Biochemist: A tryptophan sits in the helical face this minibinder covers. The target is a RiboL-PSP-HEPN domain-containing protein from Nostocales, possibly just one domain of it.

Target sequence: MNQSILAHRQKIDNLFKKFASFTEPEIQSEWSKYLCILISGFIEESLRVLLEKYCENKASPNIQKFVTKQIQDITNCKTSRITEILGKFSPIWESEFTNKIQAESKIVDEIKNSIDSVVINRHKIAHGKSVGMSYNNVSTWYKNVKKAVEILEEIIK

Starting binder: SRELLLRVFRIVREEFKDEIEEAVEAFEEYLKDYGIDSELIEAFREMVKNPNEENADRILEVLEKQGISPLSFLSMFVGFLAIYEYYRRNR

A model of the two together, with the target as the first chain:
């Protein structure tokens, strides 16, 4: 596993452990919003890091610079955005990601829906809208996001 | 409560260590915009710099004078952190 991604994941894992000990519902709810923001950032940063690493291994310095500039502002990584970005590099990567998150899901579209739930709730939080997510929801989404990032790492080589 | 304040502020200090001053300034401006007393803002700044029992007790004392519950204050602070985290990624 990429060291930057592992360090980022370990940081979020540790925060979940720390926040689980809060018994005050009001505080736990606000921490859940904070975690949702961090998880959405973890998806975005992981995708960017993996694509940069791929280009580092495959491309001349000038091409690396161009690609880095194209992907430096990756945001809004719902599942369709992820497949769109992967497809710009390889249609094989796009289909592999779709197939692998589907195969890894215990419940139909479990991983896809977890990624998309993180992103839609992040948008709500950012616009001051009401969110109907619980700490347990965010914890479950994060487990599935970790699986998705592992799949991205398998694909982007 | 003292323990709740300490737990929250120690986590925040750890998570924002390289950016703590910027995050603190943003929250202070947020508090000023809502008309929060400068005494509370000063106590908050000291607690962020040094999360300890003395500074936690100072915040509790100031909150009591203002009629603000510690839970309401902490909920506002943590809620602000989520929004702050979102927007700092767009710099």
């Amino acid at each position: 596993m990429n060291q930057s991604i592992l360090a980022h994941r370990q940081k979020i894992d540790n925060l979940f452990k720390k926040f689980a000990s809060f018994t005050e519902p009001e505080i736990q709810s606000e921490w859940s919003k904070y975690l949702c923001i961090l998880i959405s950032g973890f998806i975005e940063e992981s995708l960017r890091v993996l694509l940069e690493k791929y280009c580092e291994n495959k491309a001349s310095p000038n091409i690396q610079k161009f690609v880095t500039k194209q992907i430096q502002d990756i945001t809004n990584c719902k599942t369709s955005r992820i497949t769109e970005i992967l497809g710009k590099f390889s249609p094989i990567w796009e289909s592999e990601f779709t197939n692998k998150i589907q195969a890894e899901s215990k419940i139909v579209d479990e991983i896809k829906n977890s990624i998309d739930s993180v992103v839609i709730n992040r948008h709500k939080i950012a616009h001051g809208k009401s969110v109907g997510m619980s700490y347990n929801n965010v914890s479950t989404w994060y487990k599935n996001v970790k699986k998705a990032v592992e799949i991205l790492e398998e694909i982007i080589k | 409560s003292r323990e709740l304040l300490l737990r929250v502020f120690r986590i925040v200090r750890e998570e924002f260590k390289d950016e703590i001053e910027e995050a603190v300034e943003a929250f202070e401006e947020y508090l000023k915009d809502y008309g929060i007393d400068s005494e509370l803002i000063e106590a908050f700044r000291e607690m962020v710099k040094n999360p300890n029992e003395e500074n936690a007790d100072r915040i509790l004392e100031v909150l009591e004078k203002q009629g603000i519950s510690p839970l309401s204050f902490l909920s506002m602070f943590v809620g602000f952190l989520a929004i702050y985290e979102y927007y700092r990624r767009n710099r």

How do they meet?

Structural biologist: Every structure here is a computed model, so every effect on binding is a prediction. Binder helix 1 lies against the target's Phe22 and that tryptophan, Trp31. Helix 5 runs from the target's Ile27 past Trp31 and Tyr34 to Ile37 and Arg122. Each round mutates the baseline, the best design so far.

Biochemist: What does E15S/E85V do?

Structural biologist: It is predicted to be strongly deleterious. The binder's Glu15 rests on the target's Leu15, and its Glu85 on Tyr34, Ile37 and Leu38. Shorter side chains may not reach those surfaces, but the mutant has no reliable docked position, and I can't separate the two mutations.

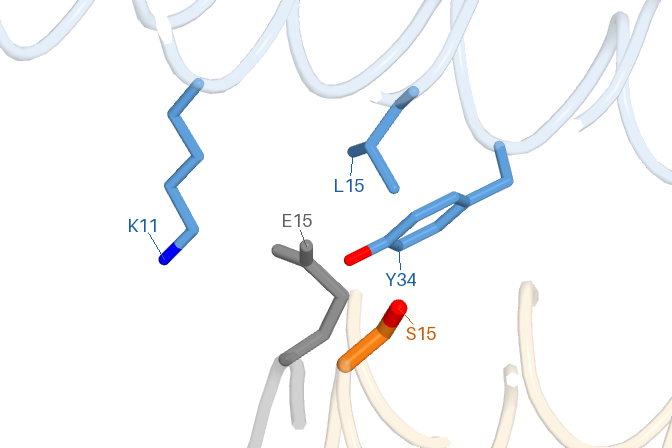
E15S near the target's Lys11, Leu15 and Tyr34, with the old side chain gray, the new one orange and target residues blue. Each close-up shows one of several predicted models, with close polar atoms joined by dashes; only those that persist from model to model count as bonds in the text.

Biochemist: And L4Y/R89H, at opposite ends of the chain?

Structural biologist: That is a much poorer predicted binder. Leu4 lies against the target's Phe22 and Glu24, and Arg89 against its Gly41. Rigid rings may fit badly in either place, though with the binder's placement now uncertain, neither can be singled out.

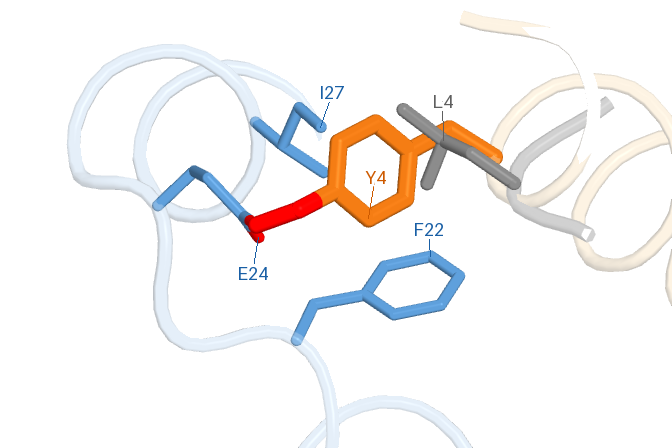
L4Y beside the target's Phe22, Glu24 and Ile27.

Biochemist: What about V78I, in helix 5?

Structural biologist: The modelled interface improves greatly. Valine touches the target's Glu30 and Trp31; isoleucine keeps both and also reaches Ile27. Its extra carbon probably fills a hydrophobic gap while preserving the branched shape. This becomes the baseline.

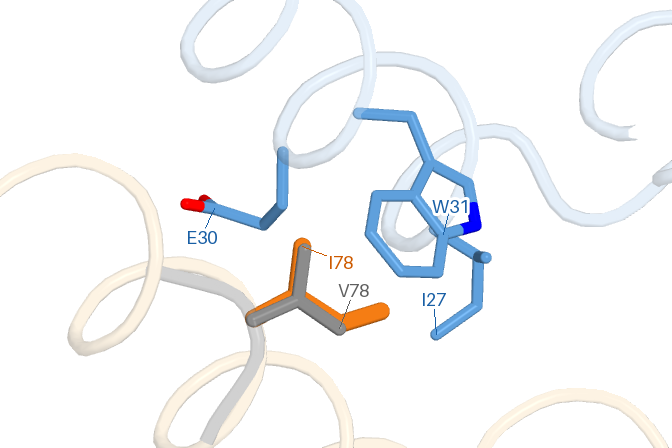
V78I with the target's Ile27, Glu30 and Trp31.

Biochemist: Y87F takes off a hydroxyl. What follows?

Structural biologist: It is predicted to be neutral. Either ring only grazes the target's Ala126, so the hydroxyl seems to contribute little. Tyr87 stays.

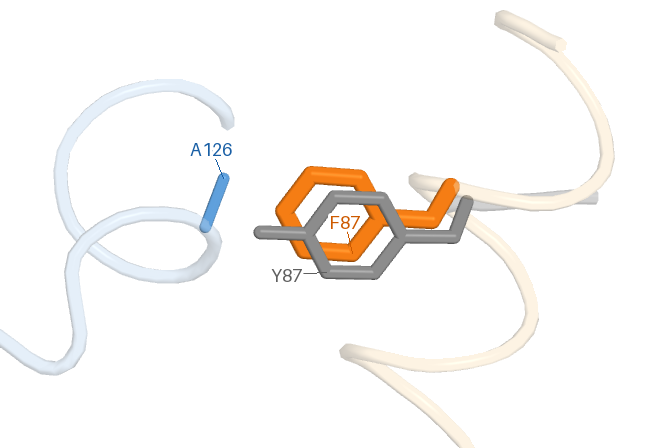
Y87F near the target's Ala126.

Biochemist: How does L71Q fare?

Structural biologist: It gives a poorer predicted binder and is dropped. Leu71 nestles against the target's Glu24, Glu26 and Ile27, whereas glutamine merely brushes them. Leucine presumably suits Ile27 and the carbon stems of those glutamates better than a polar amide does.

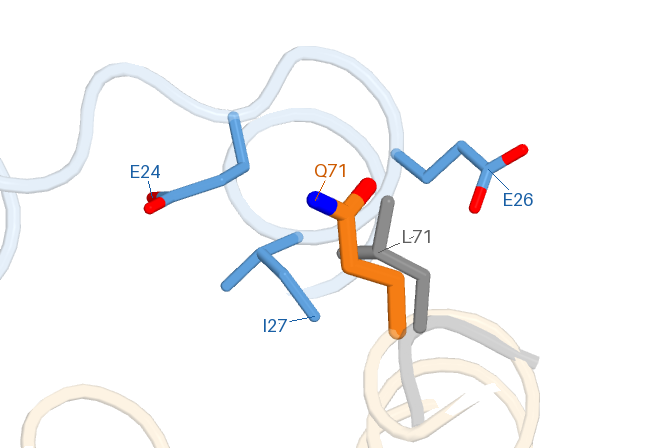
L71Q beside the target's Glu24, Glu26 and Ile27.

Biochemist: And V8A/I78L together?

Structural biologist: The pair is predicted to be highly deleterious. Val8 contacts the target's Phe22 and Trp31, and Ile78 also leans on Trp31. Alanine removes bulk and leucine moves a branch point, so packing around the tryptophan could suffer from both sides. No dependable complex emerges to show which matters more.

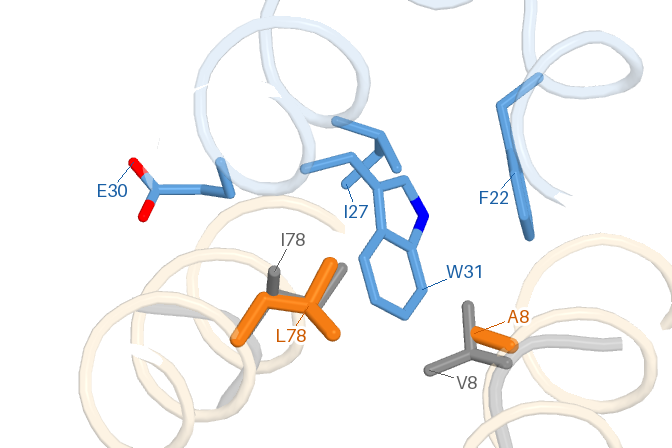
V8A/I78L around the target's Phe22, Ile27, Glu30 and Trp31.

Biochemist: What happens with R89Q?

Structural biologist: This one is predicted to be beneficial, and it carries forward. In the baseline, Arg89 touches the target's Gly41 and forms a salt bridge with Glu44. Glutamine trades those for hydrogen bonds to the target's Ile37 backbone and Arg122. A neutral amide can both donate and accept, which may be worth more here than an exposed ion pair.

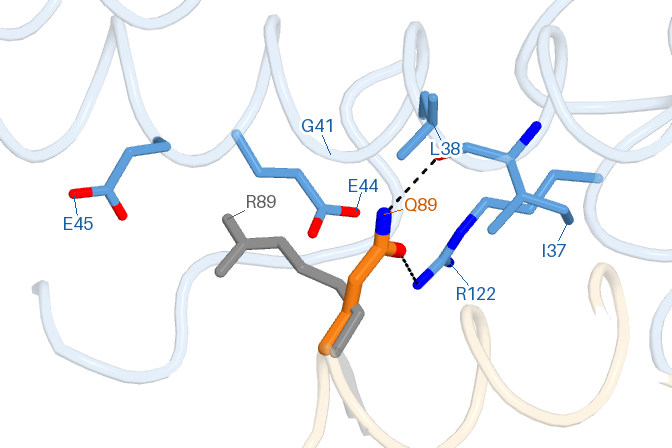
R89Q among the target's Ile37, Leu38, Gly41, Glu44, Glu45 and Arg122.

Biochemist: What does I78F give?

Structural biologist: The modelled interface deteriorates sharply. Phenylalanine touches the same target residues as isoleucine, Ile27, Glu30 and Trp31, so the contacts alone don't explain it. I suspect the broad, flat ring fits the space less well.

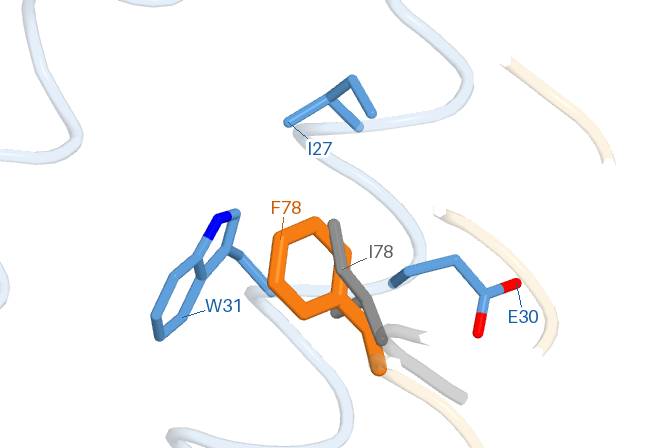
I78F against the target's Ile27, Glu30 and Trp31.

Biochemist: And I78K, at the same position?

Structural biologist: It is a far poorer predicted binder, with no trustworthy placement on the target. Lysine could in principle pair with the target's Glu30, but burying a charge beside Ile27 and Trp31 is likely costly. Ile78 remains.

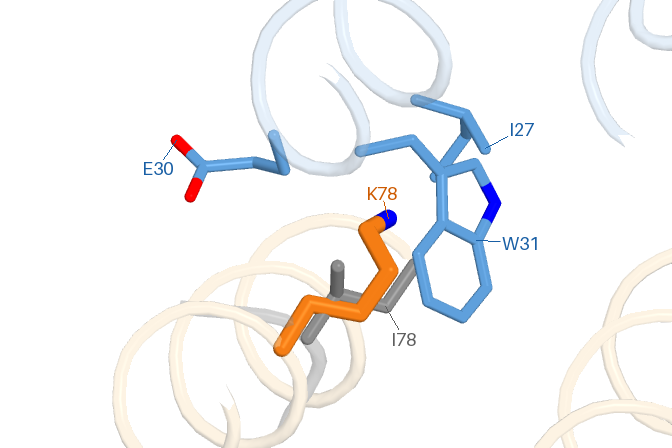
I78K with the target's Ile27, Glu30 and Trp31.

Biochemist: How about I20L/L81A, in helices 2 and 5?

Structural biologist: Together they make a better predicted binder, and both enter the baseline. Position 20 has no lasting contact with the target either way, and Ala81 still touches the target's Tyr34, as leucine does. The shifts are in helix 1: Ile11 and Val12 gain contact with the target's Trp31, and Glu15 hydrogen-bonds to Tyr34, while Glu14 and Glu15 lose salt bridges to the target's Lys18. The smaller alanine may let that helix settle closer, but I20L could also reshape the binder, so the credit is shared.

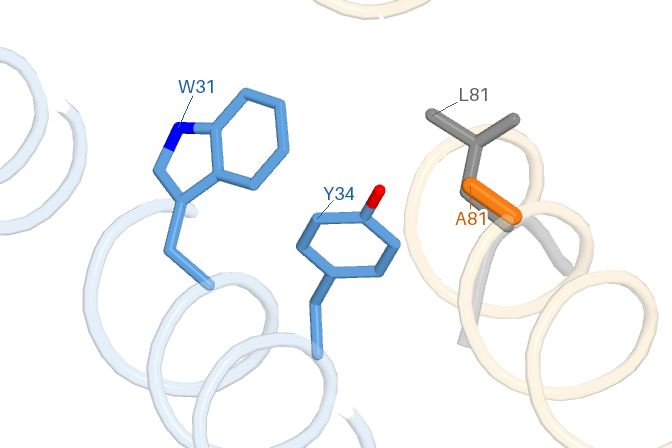
L81A next to the target's Trp31 and Tyr34.

Biochemist: What comes of L71K/A82P?

Structural biologist: The predicted effect is severely deleterious. Leu71 covers the target's Glu24 and Ile27, while lysine only skims Glu24. Pro82 keeps alanine's contact with the target's Tyr34 and adds Lys33 and Ile125, but the binder's Tyr86 loses the target's Ile37. Proline lacks the backbone NH that a helix needs, so distortion is plausible, as is weaker packing at 71. Either could be responsible.

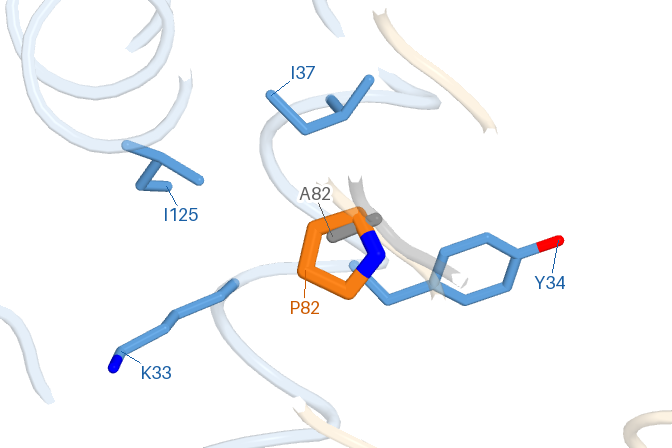
A82P near the target's Lys33, Tyr34, Ile37 and Ile125.

Biochemist: And V48I/R88Y?

Structural biologist: The modelled interface deteriorates markedly. Position 48, in helix 3, stays away from the target. Arg88 sits near the target's Lys11, a like charge, and tyrosine removes that pairing without making a stable contact of its own. I would expect that to help, so the local contacts don't explain the result. The binder's Phe16 does lose the target's Tyr34, hinting at an indirect shift from either mutation.

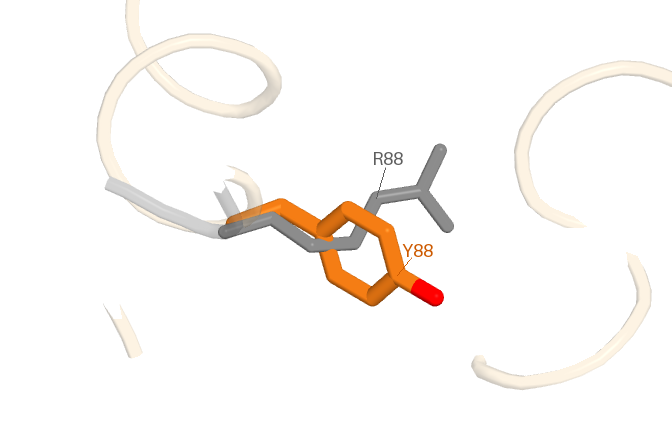
R88Y, with no target residue close enough to be drawn.

Biochemist: Q89E swaps an amide for an acid. What does that do?

Structural biologist: It yields a much poorer predicted binder. Gln89 hydrogen-bonds to the target's Ile37 backbone, but glutamate makes only glancing contact with Ile37, Leu38 and Gly41. The binder's Phe16 also comes off the target's Tyr34. A carboxylate can't donate to a backbone carbonyl, and the target's nearby Glu44 may repel it. Glutamine stays.

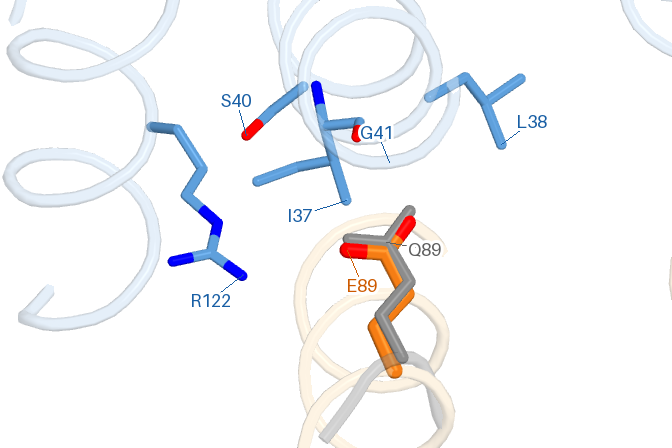
Q89E among the target's Ile37, Leu38, Ser40, Gly41 and Arg122.

Biochemist: What about K49Y, in helix 3?

Structural biologist: The modelled interface is essentially unchanged. Neither side chain holds a contact with the target, which probably explains the indifference. The baseline keeps Lys49.

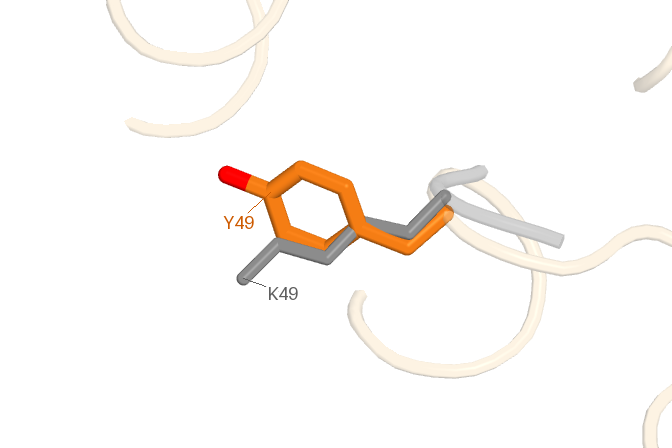
K49Y, with no target residue near enough to show.

Biochemist: And R45L/Q66N?

Structural biologist: That pair is predicted to be neutral and isn't kept. These positions, in helices 3 and 4, don't engage the target before or after mutation.

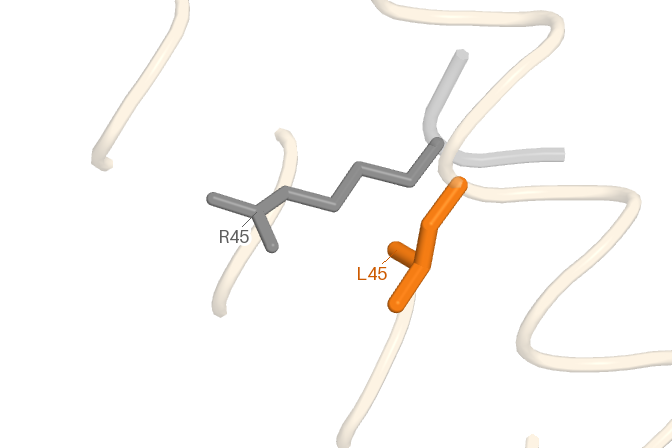
R45L, with no target residue within drawing range.

Biochemist: So which design comes out best?

Structural biologist: The one carrying I20L/V78I/L81A/R89Q. It is a far better predicted binder than the start, and its interface is modelled with confidence.

Final binder: SRELLLRVFRIVREEFKDELEEAVEAFEEYLKDYGIDSELIEAFREMVKNPNEENADRILEVLEKQGISPLSFLSMFIGFAAIYEYYRQNR

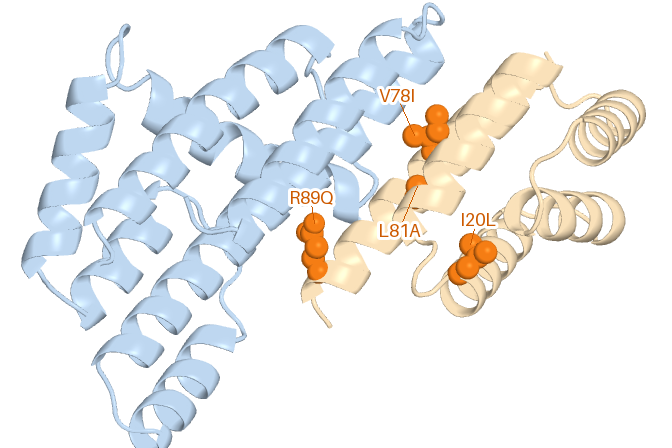
The whole final complex, with the target pale blue, the binder pale orange and side chains that differ from the start as orange spheres.

Biochemist: What does this target want from a binder?

Structural biologist: The predictions favor close hydrophobic packing around its Phe22, Ile27, Trp31 and Tyr34. Helix 1 supplies Leu4, Val8, Ile11, Val12 and Phe16, with Arg7 hydrogen-bonding to the target's Ser21 and Glu15 engaging its Lys11 and Tyr34. In helix 5, they favor leucine at 71 and a medium-sized, branched isoleucine at 78. Small alanines at 81 and 82 fit against Tyr34, though Ala81 is only assessed alongside Leu20. Glu85 and Tyr86 cover the target's Ile37, and position 89 does best with a neutral amide that can bond to that residue's backbone.

They disfavor phenylalanine or lysine at 78, a polar replacement at 71 and an acid at 89. Paired mutations suggest, less firmly, avoiding proline at 82 and shorter side chains at 8, 15 or 85. The mutations at 45, 49, 66 and 87, which have little or no contact with the target, offer no predicted gain.